Designing a minibinder for the ATP synthase epsilon chain

The target is the ATP synthase epsilon chain from Eubacteriales.

Target sequence: MANTFKLKIMTADSVKTDEDAISITVKTIDGKIELLANHADIVINTIPCVTEVVKANGEKEEFFTSKGIIGFKDNKLNFCCNSSERKNEIDIERAKAAKERAEKRLKDENIDTKRAEAALARALTRLELKSK

Starting binder sequence: NILEEIEGPEDYEEIFDKLIKKQAKKFAKEMIEEADDDGKKKKLDLEEAVKRVYQMFSNALEGYIEDTSEEDLKKFVKQLAEILN

Structure prediction before any mutation:
């Protein structure tokens, strides 16, 4: 029997999940990190990724999550992100269009290259989750 | 600054509120920018977005206040402020 923590994944529009989890795996600028029950208190920034949750029952669930903030304290993990979607909530055509827009912006000489790179990362991540 | 003004439990709640409001505006601007870039149809004005983010942050922090010593919670809030800055 694996230890669990309370997990909330939230956006401004909704609570995407509120459950007991065995683990969560997210991406940071330093790479992927897995958080388990009773982890030391930590606050981290996330970058767009396919977030993997192992539920208390052992089943895996995957979410697209964009840039966000995880606070893990007292065995409670709150993940506030700008956007999050399950596979069935992803509009593949919108993600393809967003990918093309970002790619065009990256070919232009403009000063907002980081914004375009972030948008590309989100679109590619959504398409990755959709293709699984 | 705002963290340097913490002097007791009552000031503590006011500092939380100020921190949450300040950071909610920053988060909401980024959220709107992402939604626009990603082609989402829903157009949220900034005022409504800030209100929703404030509620989300308040939800996230609510459970920690009851279970955490004042000193530990101040430490955690400082970490949040540094990341949100």
């Amino acid at each position: 029997m694996a230890n669990t923590f309370k997990l909330k994944i939230m956006t401004a529009d909704s609570v995407k999940t509120d459950e007991d989890a065995i683990s969560i795996t997210v991406k940071t600028i330093d790479g992927k990190i897995e958080l388990l029950a009773n982890h030391a208190d930590i606050v981290i920034n996330t970058i767009p990724c396919v977030t993997e949750v192992v539920k208390a029952n052992g089943e895996k669930e995957e979410f697209f999550t964009s840039k966000g903030i995880i606070g893990f304290k007292d065995n409670k993990l709150n993940f506030c992100c700008n956007s999050s979607e399950r596979k069935n909530e992803i509009d593949i055509e919108r993600a393809k269009a967003a990918k093309e827009r970002a790619e065009k912006r990256l070919k232009d000489e403009n000063i907002d290259t980081k914004r375009a790179e972030a948008a590309l990362a989100r679109a590619l991540t959504r398409l990755e989750l959709k293709s699984k | 600054n705002i963290l340097e003004e913490i002097e007791g439990p009552e000031d503590y709640e006011e500092i939380f509120d100020k921190l949450i409001k300040k950071q909610a505006k920053k988060f909401a601007k980024e959220m709107i920018e992402e939604a626009d870039d990603d082609g989402k149809k829903k157009k949220l004005d900034l005022e409504e977005a800030v209100k929703r983010v404030y509620q989300m942050f308040s939800n996230a922090l609510e459970g920690y206040i009851e279970d955490t010593s004042e000193e530990d919670l101040k430490k955690f809030v400082k970490q949040l402020a540094e990341i949100l800055n």

Every structure and outcome here reflects how a computer model sees the interface, and none comes from a laboratory measurement.

Is binding enhanced by D38T+F76L? The binder's D38 forms salt bridges with target R122 and R126, while its F76 rests against target V43, G71 and K73. No, predicted binding is greatly diminished. The model cannot place this candidate reliably, so its contacts are unknown. Losing an acid beside two arginines is a plausible cause, though either mutation could be responsible. The starting design remains the running best.

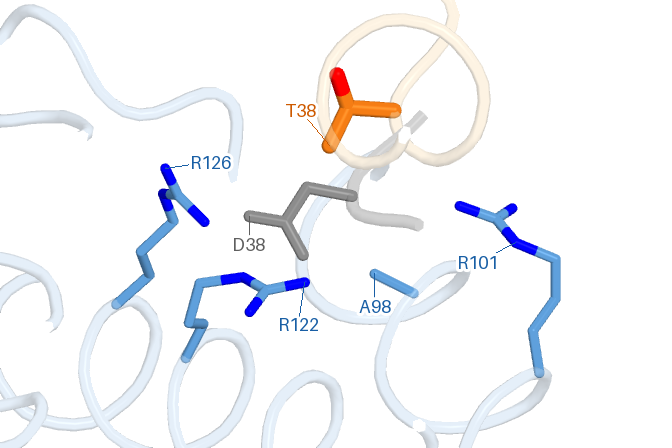
D38T near target R101, R122 and R126, with the old side chain in gray, the new one in orange and target residues in blue. Here and below, any dashes link polar atoms that lie close in one sampled model; only those that persist from model to model count as bonds in the text.

What happens to binding with G39N+R52Q? The binder's loop residue G39 grazes target R94 and R101, and its R52, in helix 3, touches target A12 and pairs with D13. Predicted binding drops sharply. N39 makes a backbone hydrogen bond with target R94, and Q52 keeps the A12 contact but loses the salt bridge. Binder K42 now pairs with target D13, so the cost may lie instead in disturbing the loop: nearby binder M31 and E34 also lose contacts.

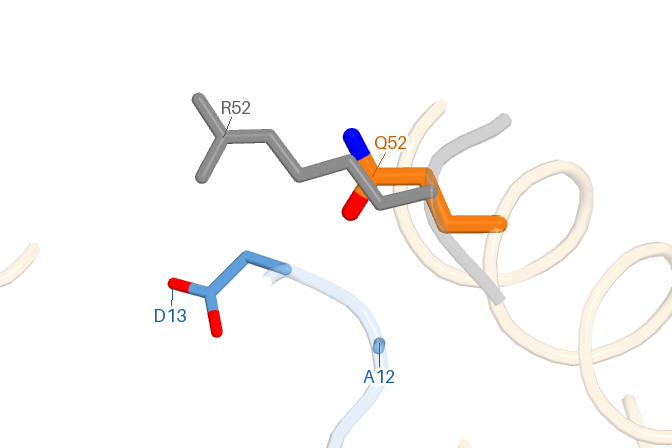
R52Q beside target A12 and D13.

Does F27M+I83Q help or harm binding? In binder helix 2, F27 lies against target I69, C80, C81 and N82, and in helix 4, I83 lies against target V43, I44 and N45. It helps, by the model's account, and becomes the running best. M27 only skims the target, while Q83 stays on V43 and makes two kinds of hydrogen bond with N45, one involving backbone. Binder Q23 now reaches target I69, and binder E30 settles against target K67 and hydrogen bonds to N82. The new polar bonds may explain the gain, or removing the bulky ring may let helix 2 seat better.

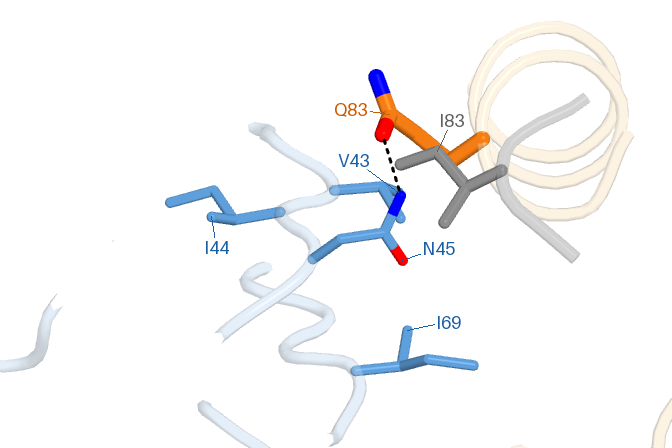
I83Q among target V43, I44, N45 and I69.

Is E30R better, worse or a tie? The binder's E30, in helix 2, has a salt bridge with target K67 as well as its new bond to N82. Much worse, the model predicts. R30 loses both and sets a positive charge beside target K67, and farther away binder Y64 loses hydrogen bonds. Turning attraction into repulsion probably accounts for much of the damage.

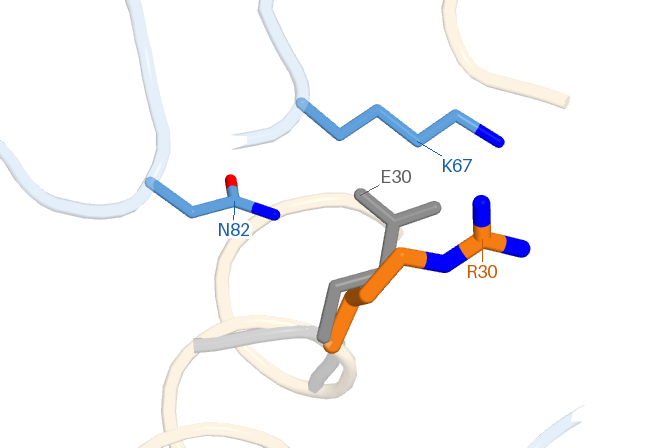
E30R beside target K67 and N82.

Does V53A+D72E strengthen binding? Binder V53, in helix 3, brushes target A12, and binder D72, in helix 4, brushes target K73. No, it is predicted to weaken it. A53 remains marginal, while the longer E72 forms a salt bridge with target K73 but also approaches the acidic D74. That repulsion may offset the new pair, and the loss of the bond between binder E30 and target N82 may add to the cost.

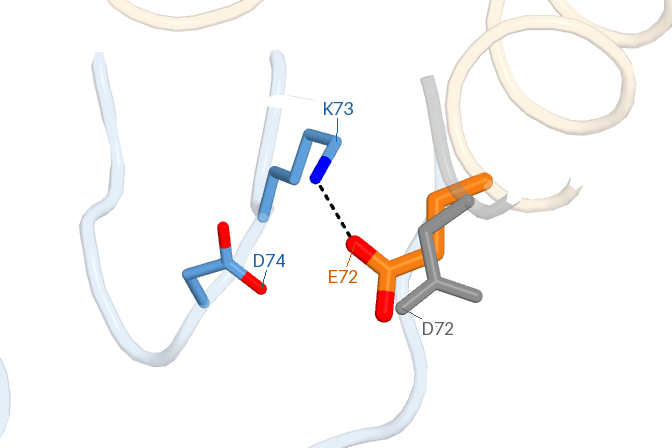
D72E beside target K73 and D74.

What does D37Q+L73M do to binding? Binder D37, in helix 2, forms salt bridges with target R105 and R115 and a backbone hydrogen bond with R101, while binder L73, in helix 4, has no lasting contact. Predicted binding stays put, and the running best is kept. Q37 retains the backbone bond and trades its salt bridges for a hydrogen bond to target R122, while M73 just reaches target K73. Those salt bridges seem less important than they look.

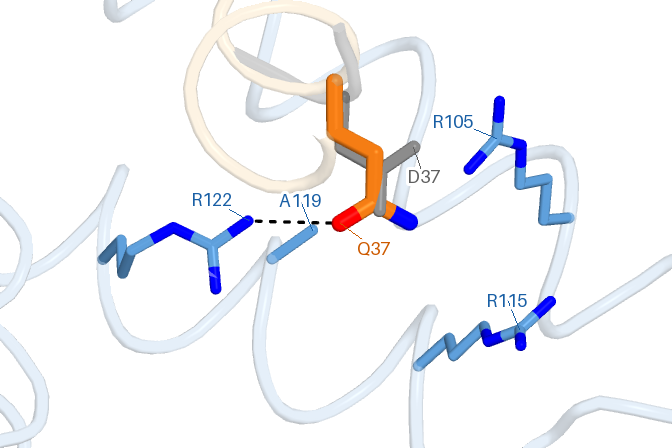
D37Q among target R105, R115, A119 and R122.

Does E30W+G39S help or hurt? It replaces the binder acid that holds target K67 and N82, along with the glycine near target R94 and R101. It hurts badly in the prediction, and no dependable bound arrangement emerges. Tryptophan cannot supply the salt bridge, and serine may restrict the loop, but their effects cannot be separated here.

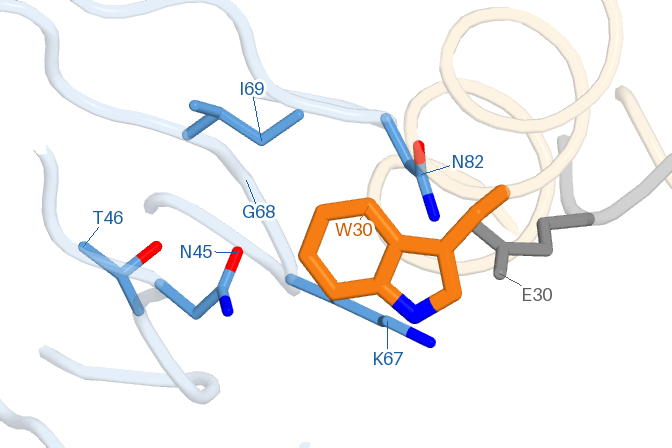
E30W, laid onto the earlier design's pose, near target K67, I69 and N82.

Would you call E30V+F76L better, worse or a tie? Binder E30 pairs with target K67, and binder F76, in helix 4, covers target V43 and K73. Worse, as modelled. V30 scarcely meets target N82, and L76 lies against target I42 and V43. Arginine, tryptophan and valine at binder position 30 have all accompanied losses, which suggests that the acid itself matters, although F76L may contribute.

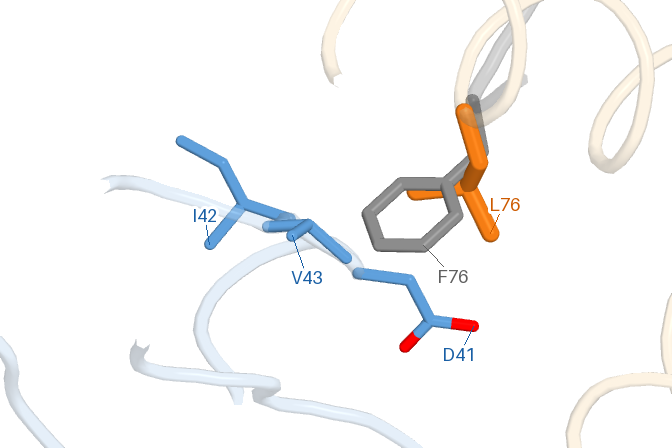
F76L near target D41, I42 and V43, with the old binder laid onto the new pose.

Is binding enhanced by G39A alone? This binder glycine makes only glancing contact with target R94 and R101. No, the expected binding is greatly diminished, and the model finds no convincing way to seat the binder. Glycine allows backbone angles and tight spaces that suit other residues poorly. The loop probably needs one of these properties, which would also fit the losses in the candidates carrying N39 and S39.

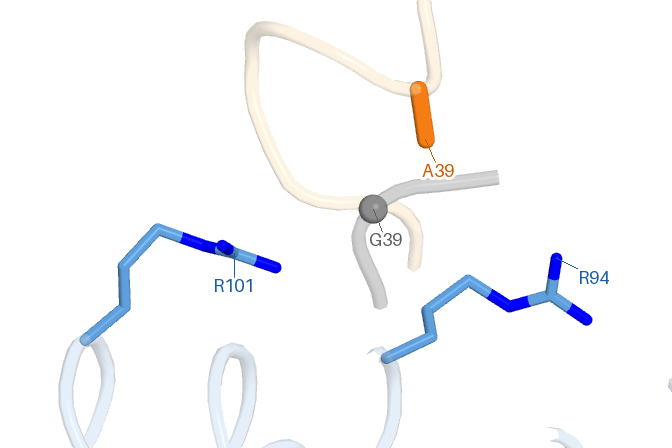
G39A, laid onto the earlier design's pose, near target R94 and R101.

What happens to binding with E33D? In binder helix 2, E33 leans on target R115 and forms a salt bridge with it. Binding is predicted to hold steady, and the mutation is not carried forward. D33 makes the same contacts, presumably because the long, flexible arginine can accommodate a shorter acid.

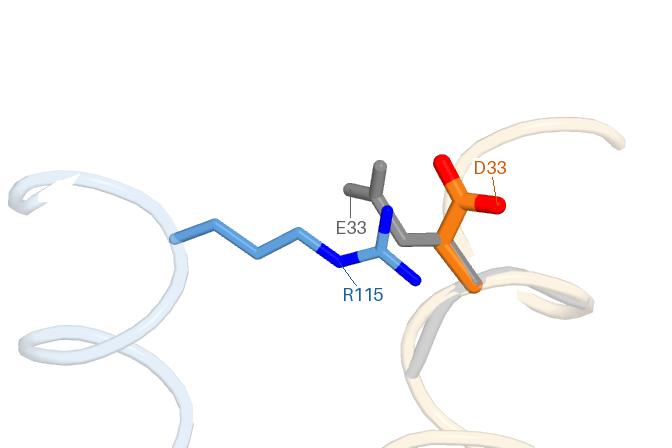
E33D beside target R115.

Does Q23A+E34Y help or harm? Both sit in binder helix 2, where Q23 touches target I69, and E34 hydrogen bonds to target N82 and forms a salt bridge with R122. It harms predicted binding severely. A23 loses its contact, and Y34 still lies against target N82 and R122 but makes neither polar interaction. Bulk seems a poor substitute for the acid, though Q23A may share the blame.

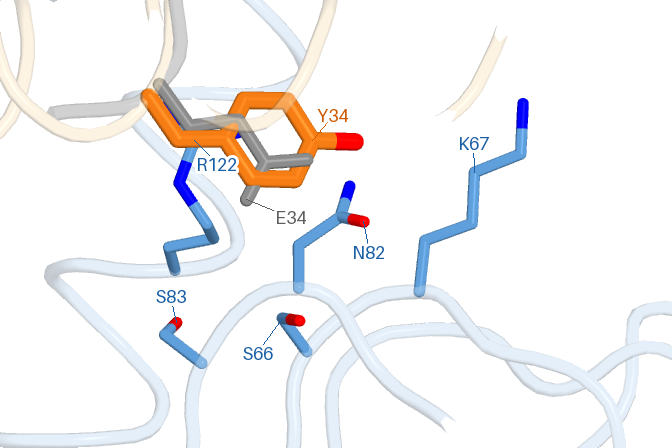
E34Y among target S66, K67, N82, S83 and R122.

Is E33Y+F57N a gain, a loss or a tie? Binder E33 pairs with target R115, and binder F57, in helix 3, rests on target C80. A large predicted loss, with no placement trustworthy enough to show new contacts. One mutation removes a charge pair and the other puts a polar amide at a hydrophobic contact, so either could unsettle the complex.

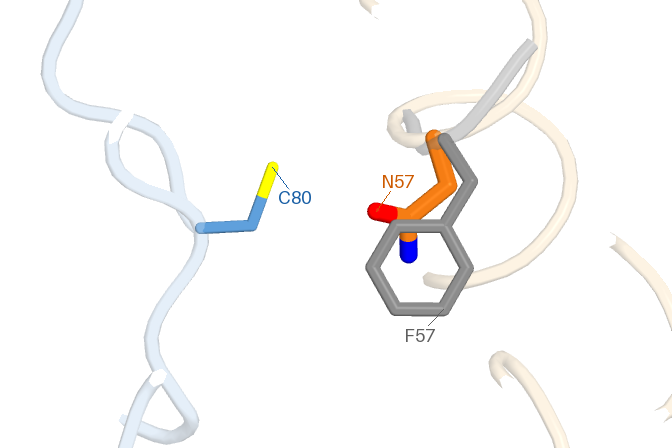
F57N, laid onto the earlier design's pose, near target C80.

Does D37S improve binding? It removes the binder acid that pairs with target R105 and R115. No, computed binding is essentially unaltered, so D37 stays. S37 keeps only the backbone hydrogen bond with target R101. Together with the D37Q candidate, this suggests that the charge here is dispensable, perhaps because water competes well for these salt bridges.

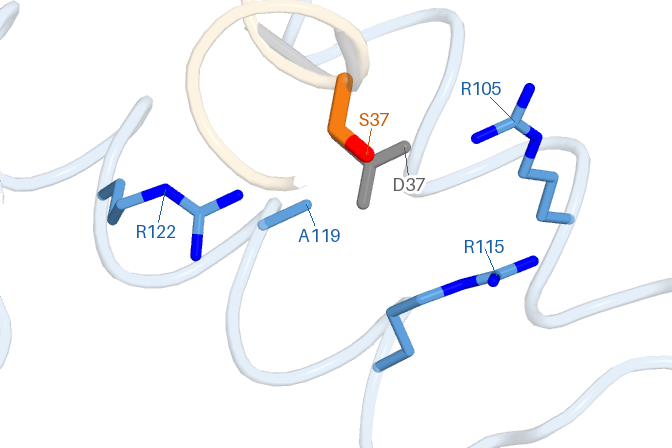
D37S among target R105, R115, A119 and R122.

Where does binding go with R52L+V53I? Binder R52 touches target A12 and pairs with D13, while binder V53 hardly reaches A12. It is expected to stay level, and the running best stands. Both new side chains lie against target A12, and binder E34 gains a hydrogen bond to target S66. These contacts may make up for the lost salt bridge, or that bridge may contribute little.

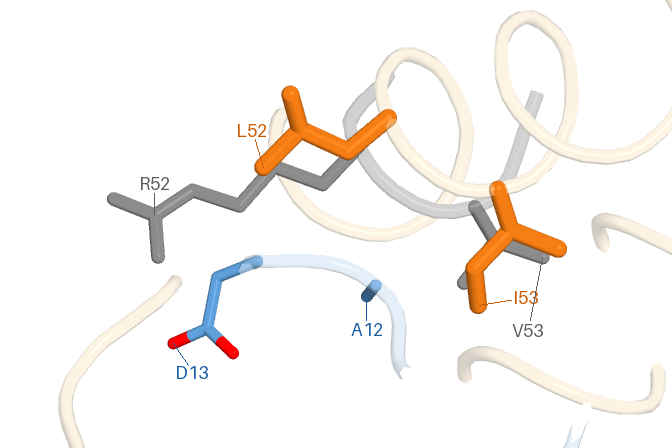
R52L+V53I beside target A12 and D13.

Is Q79M a help or a hindrance? Binder Q79, in helix 4, only brushes target D41, I42 and V43. A help, according to the prediction, and this candidate becomes the running best. M79 makes firm contact with those same residues. Its flexible, nonpolar side chain probably fits this largely hydrophobic stretch better than an amide does.

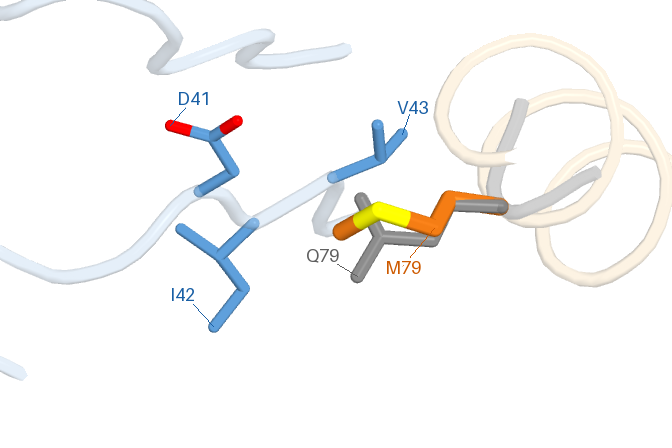
Q79M beside target D41, I42 and V43.

Does D45S+G63D come out better, worse or tied? Binder D45 sits in a loop without lasting target contact, and G63, in binder helix 3, grazes target K76. Far worse in the model, which cannot settle on a bound position. An acid near a lysine might look attractive, but there may be no room for it, or D45 may support the binder's loop. There are no contacts to decide between these explanations.

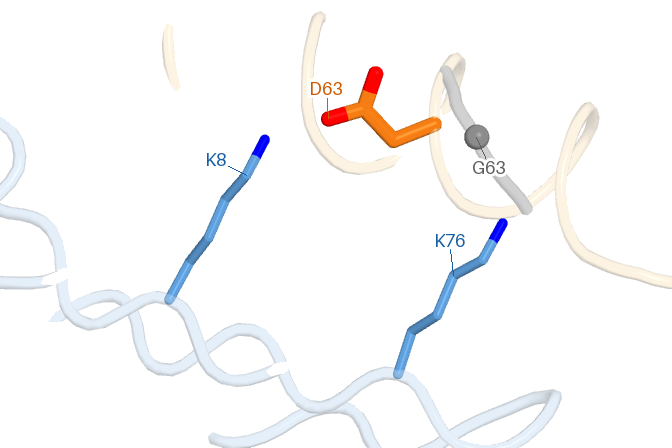
G63D, laid onto the earlier design's pose, near target K8 and K76.

Is binding enhanced by N1S+L73K? Neither N1, at the binder's tip, nor L73, in its helix 4, touches the target consistently. Yes, predicted binding is enhanced, and both mutations join the running best. The new residues make no steady contact either. Binder Y64 gains a backbone hydrogen bond with target K73 but eases off K76, and binder L80 eases off target V43. The effect may be indirect, as these contacts do not clearly explain it.

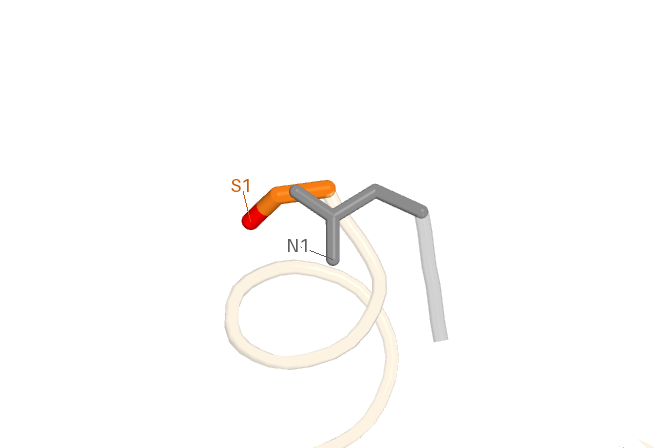
N1S, with no target residue close enough to be drawn.

What becomes of binding with I20L? Binder I20, in helix 2, has no regular contact with the target. Predicted binding stays about the same, and I20 is kept. L20 also stays clear of the target, which probably explains the tolerance, even though binder K42 loses its salt bridge with target D13 and binder L84 leaves target I69.

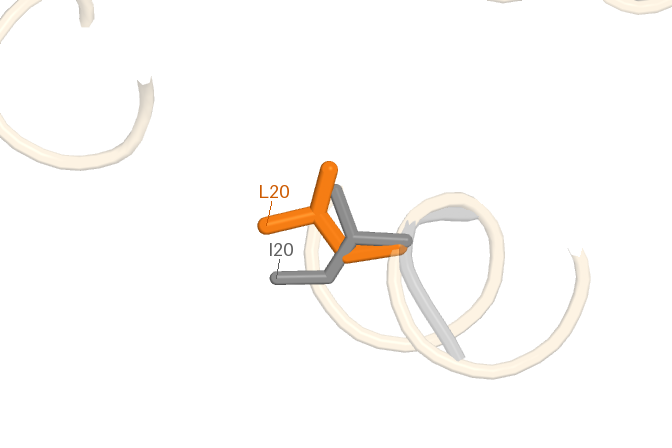
I20L, with no target residue near enough to appear.

Does M31L+I32L help or harm? In binder helix 2, M31 rests against target A12 and N82, while I32 makes no steady contact. Neither, really, in the prediction, so the running best is unchanged. L31 only skims those residues and L32 remains off the interface. New contacts from binder M27 to target N82 and from binder K40 to target R94 may compensate.

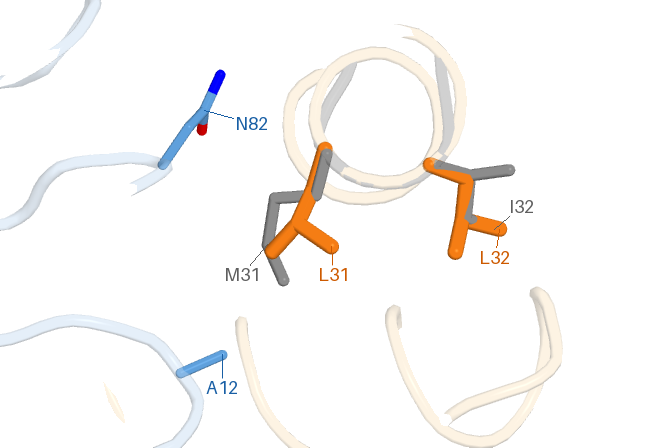
M31L+I32L near target A12 and N82.

The best design overall carries N1S+F27M+L73K+Q79M+I83Q. It is predicted to bind far better than the starting design, and the model is confident of its interface.

Final binder sequence: SILEEIEGPEDYEEIFDKLIKKQAKKMAKEMIEEADDDGKKKKLDLEEAVKRVYQMFSNALEGYIEDTSEEDKKKFVKMLAEQLN

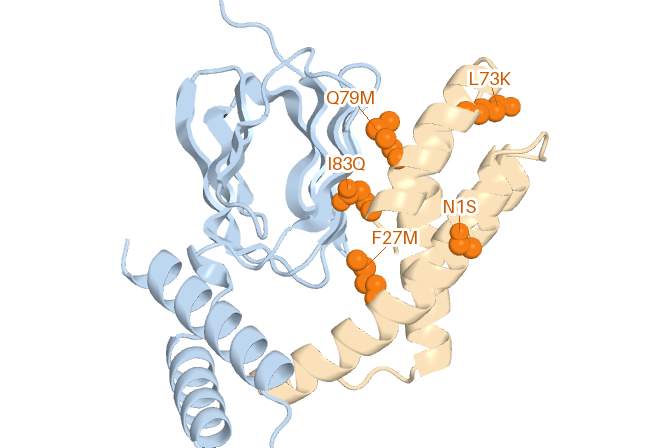
The whole final complex, with the target in pale blue, the binder in pale orange and the side chains that differ from the start as orange spheres.

The predictions favor a binder whose helix 2 presents acids to the target's basic residues. The best-supported case is E30, facing target K67 and N82. Binder E34 and D38, which between them hold target R122 and R126, also look worth keeping, although each was changed only alongside another mutation. Either acid serves at binder position 33, opposite target R115, while position 37 tolerates a neutral polar residue. The loop that follows needs its G39.

Along the target's strands, the predictions favor nonpolar packing combined with well-placed hydrogen bonds. Binder M56, F57 and A60 cover the patch around target M10, I69 and C80, and binder Y64 bonds to target G71, K73, K76 and N78, though none of these binder positions was tested alone. In helix 4, the favored set is F76 on target V43 and K73, a glutamine at 83 bonding to target N45, and a methionine at 79, whose firm contact in the final complex is with target D41. Binder M27, S1 and K73 each arrived in a pair of mutations, so their individual value is unknown.

The predictions argue most clearly against a positive charge facing target K67 and against replacing binder G39. More tentatively, they discourage removing the acids at binder positions 34 and 38, making 57 polar, shrinking F76, putting an acid at 63, or extending one toward target D74.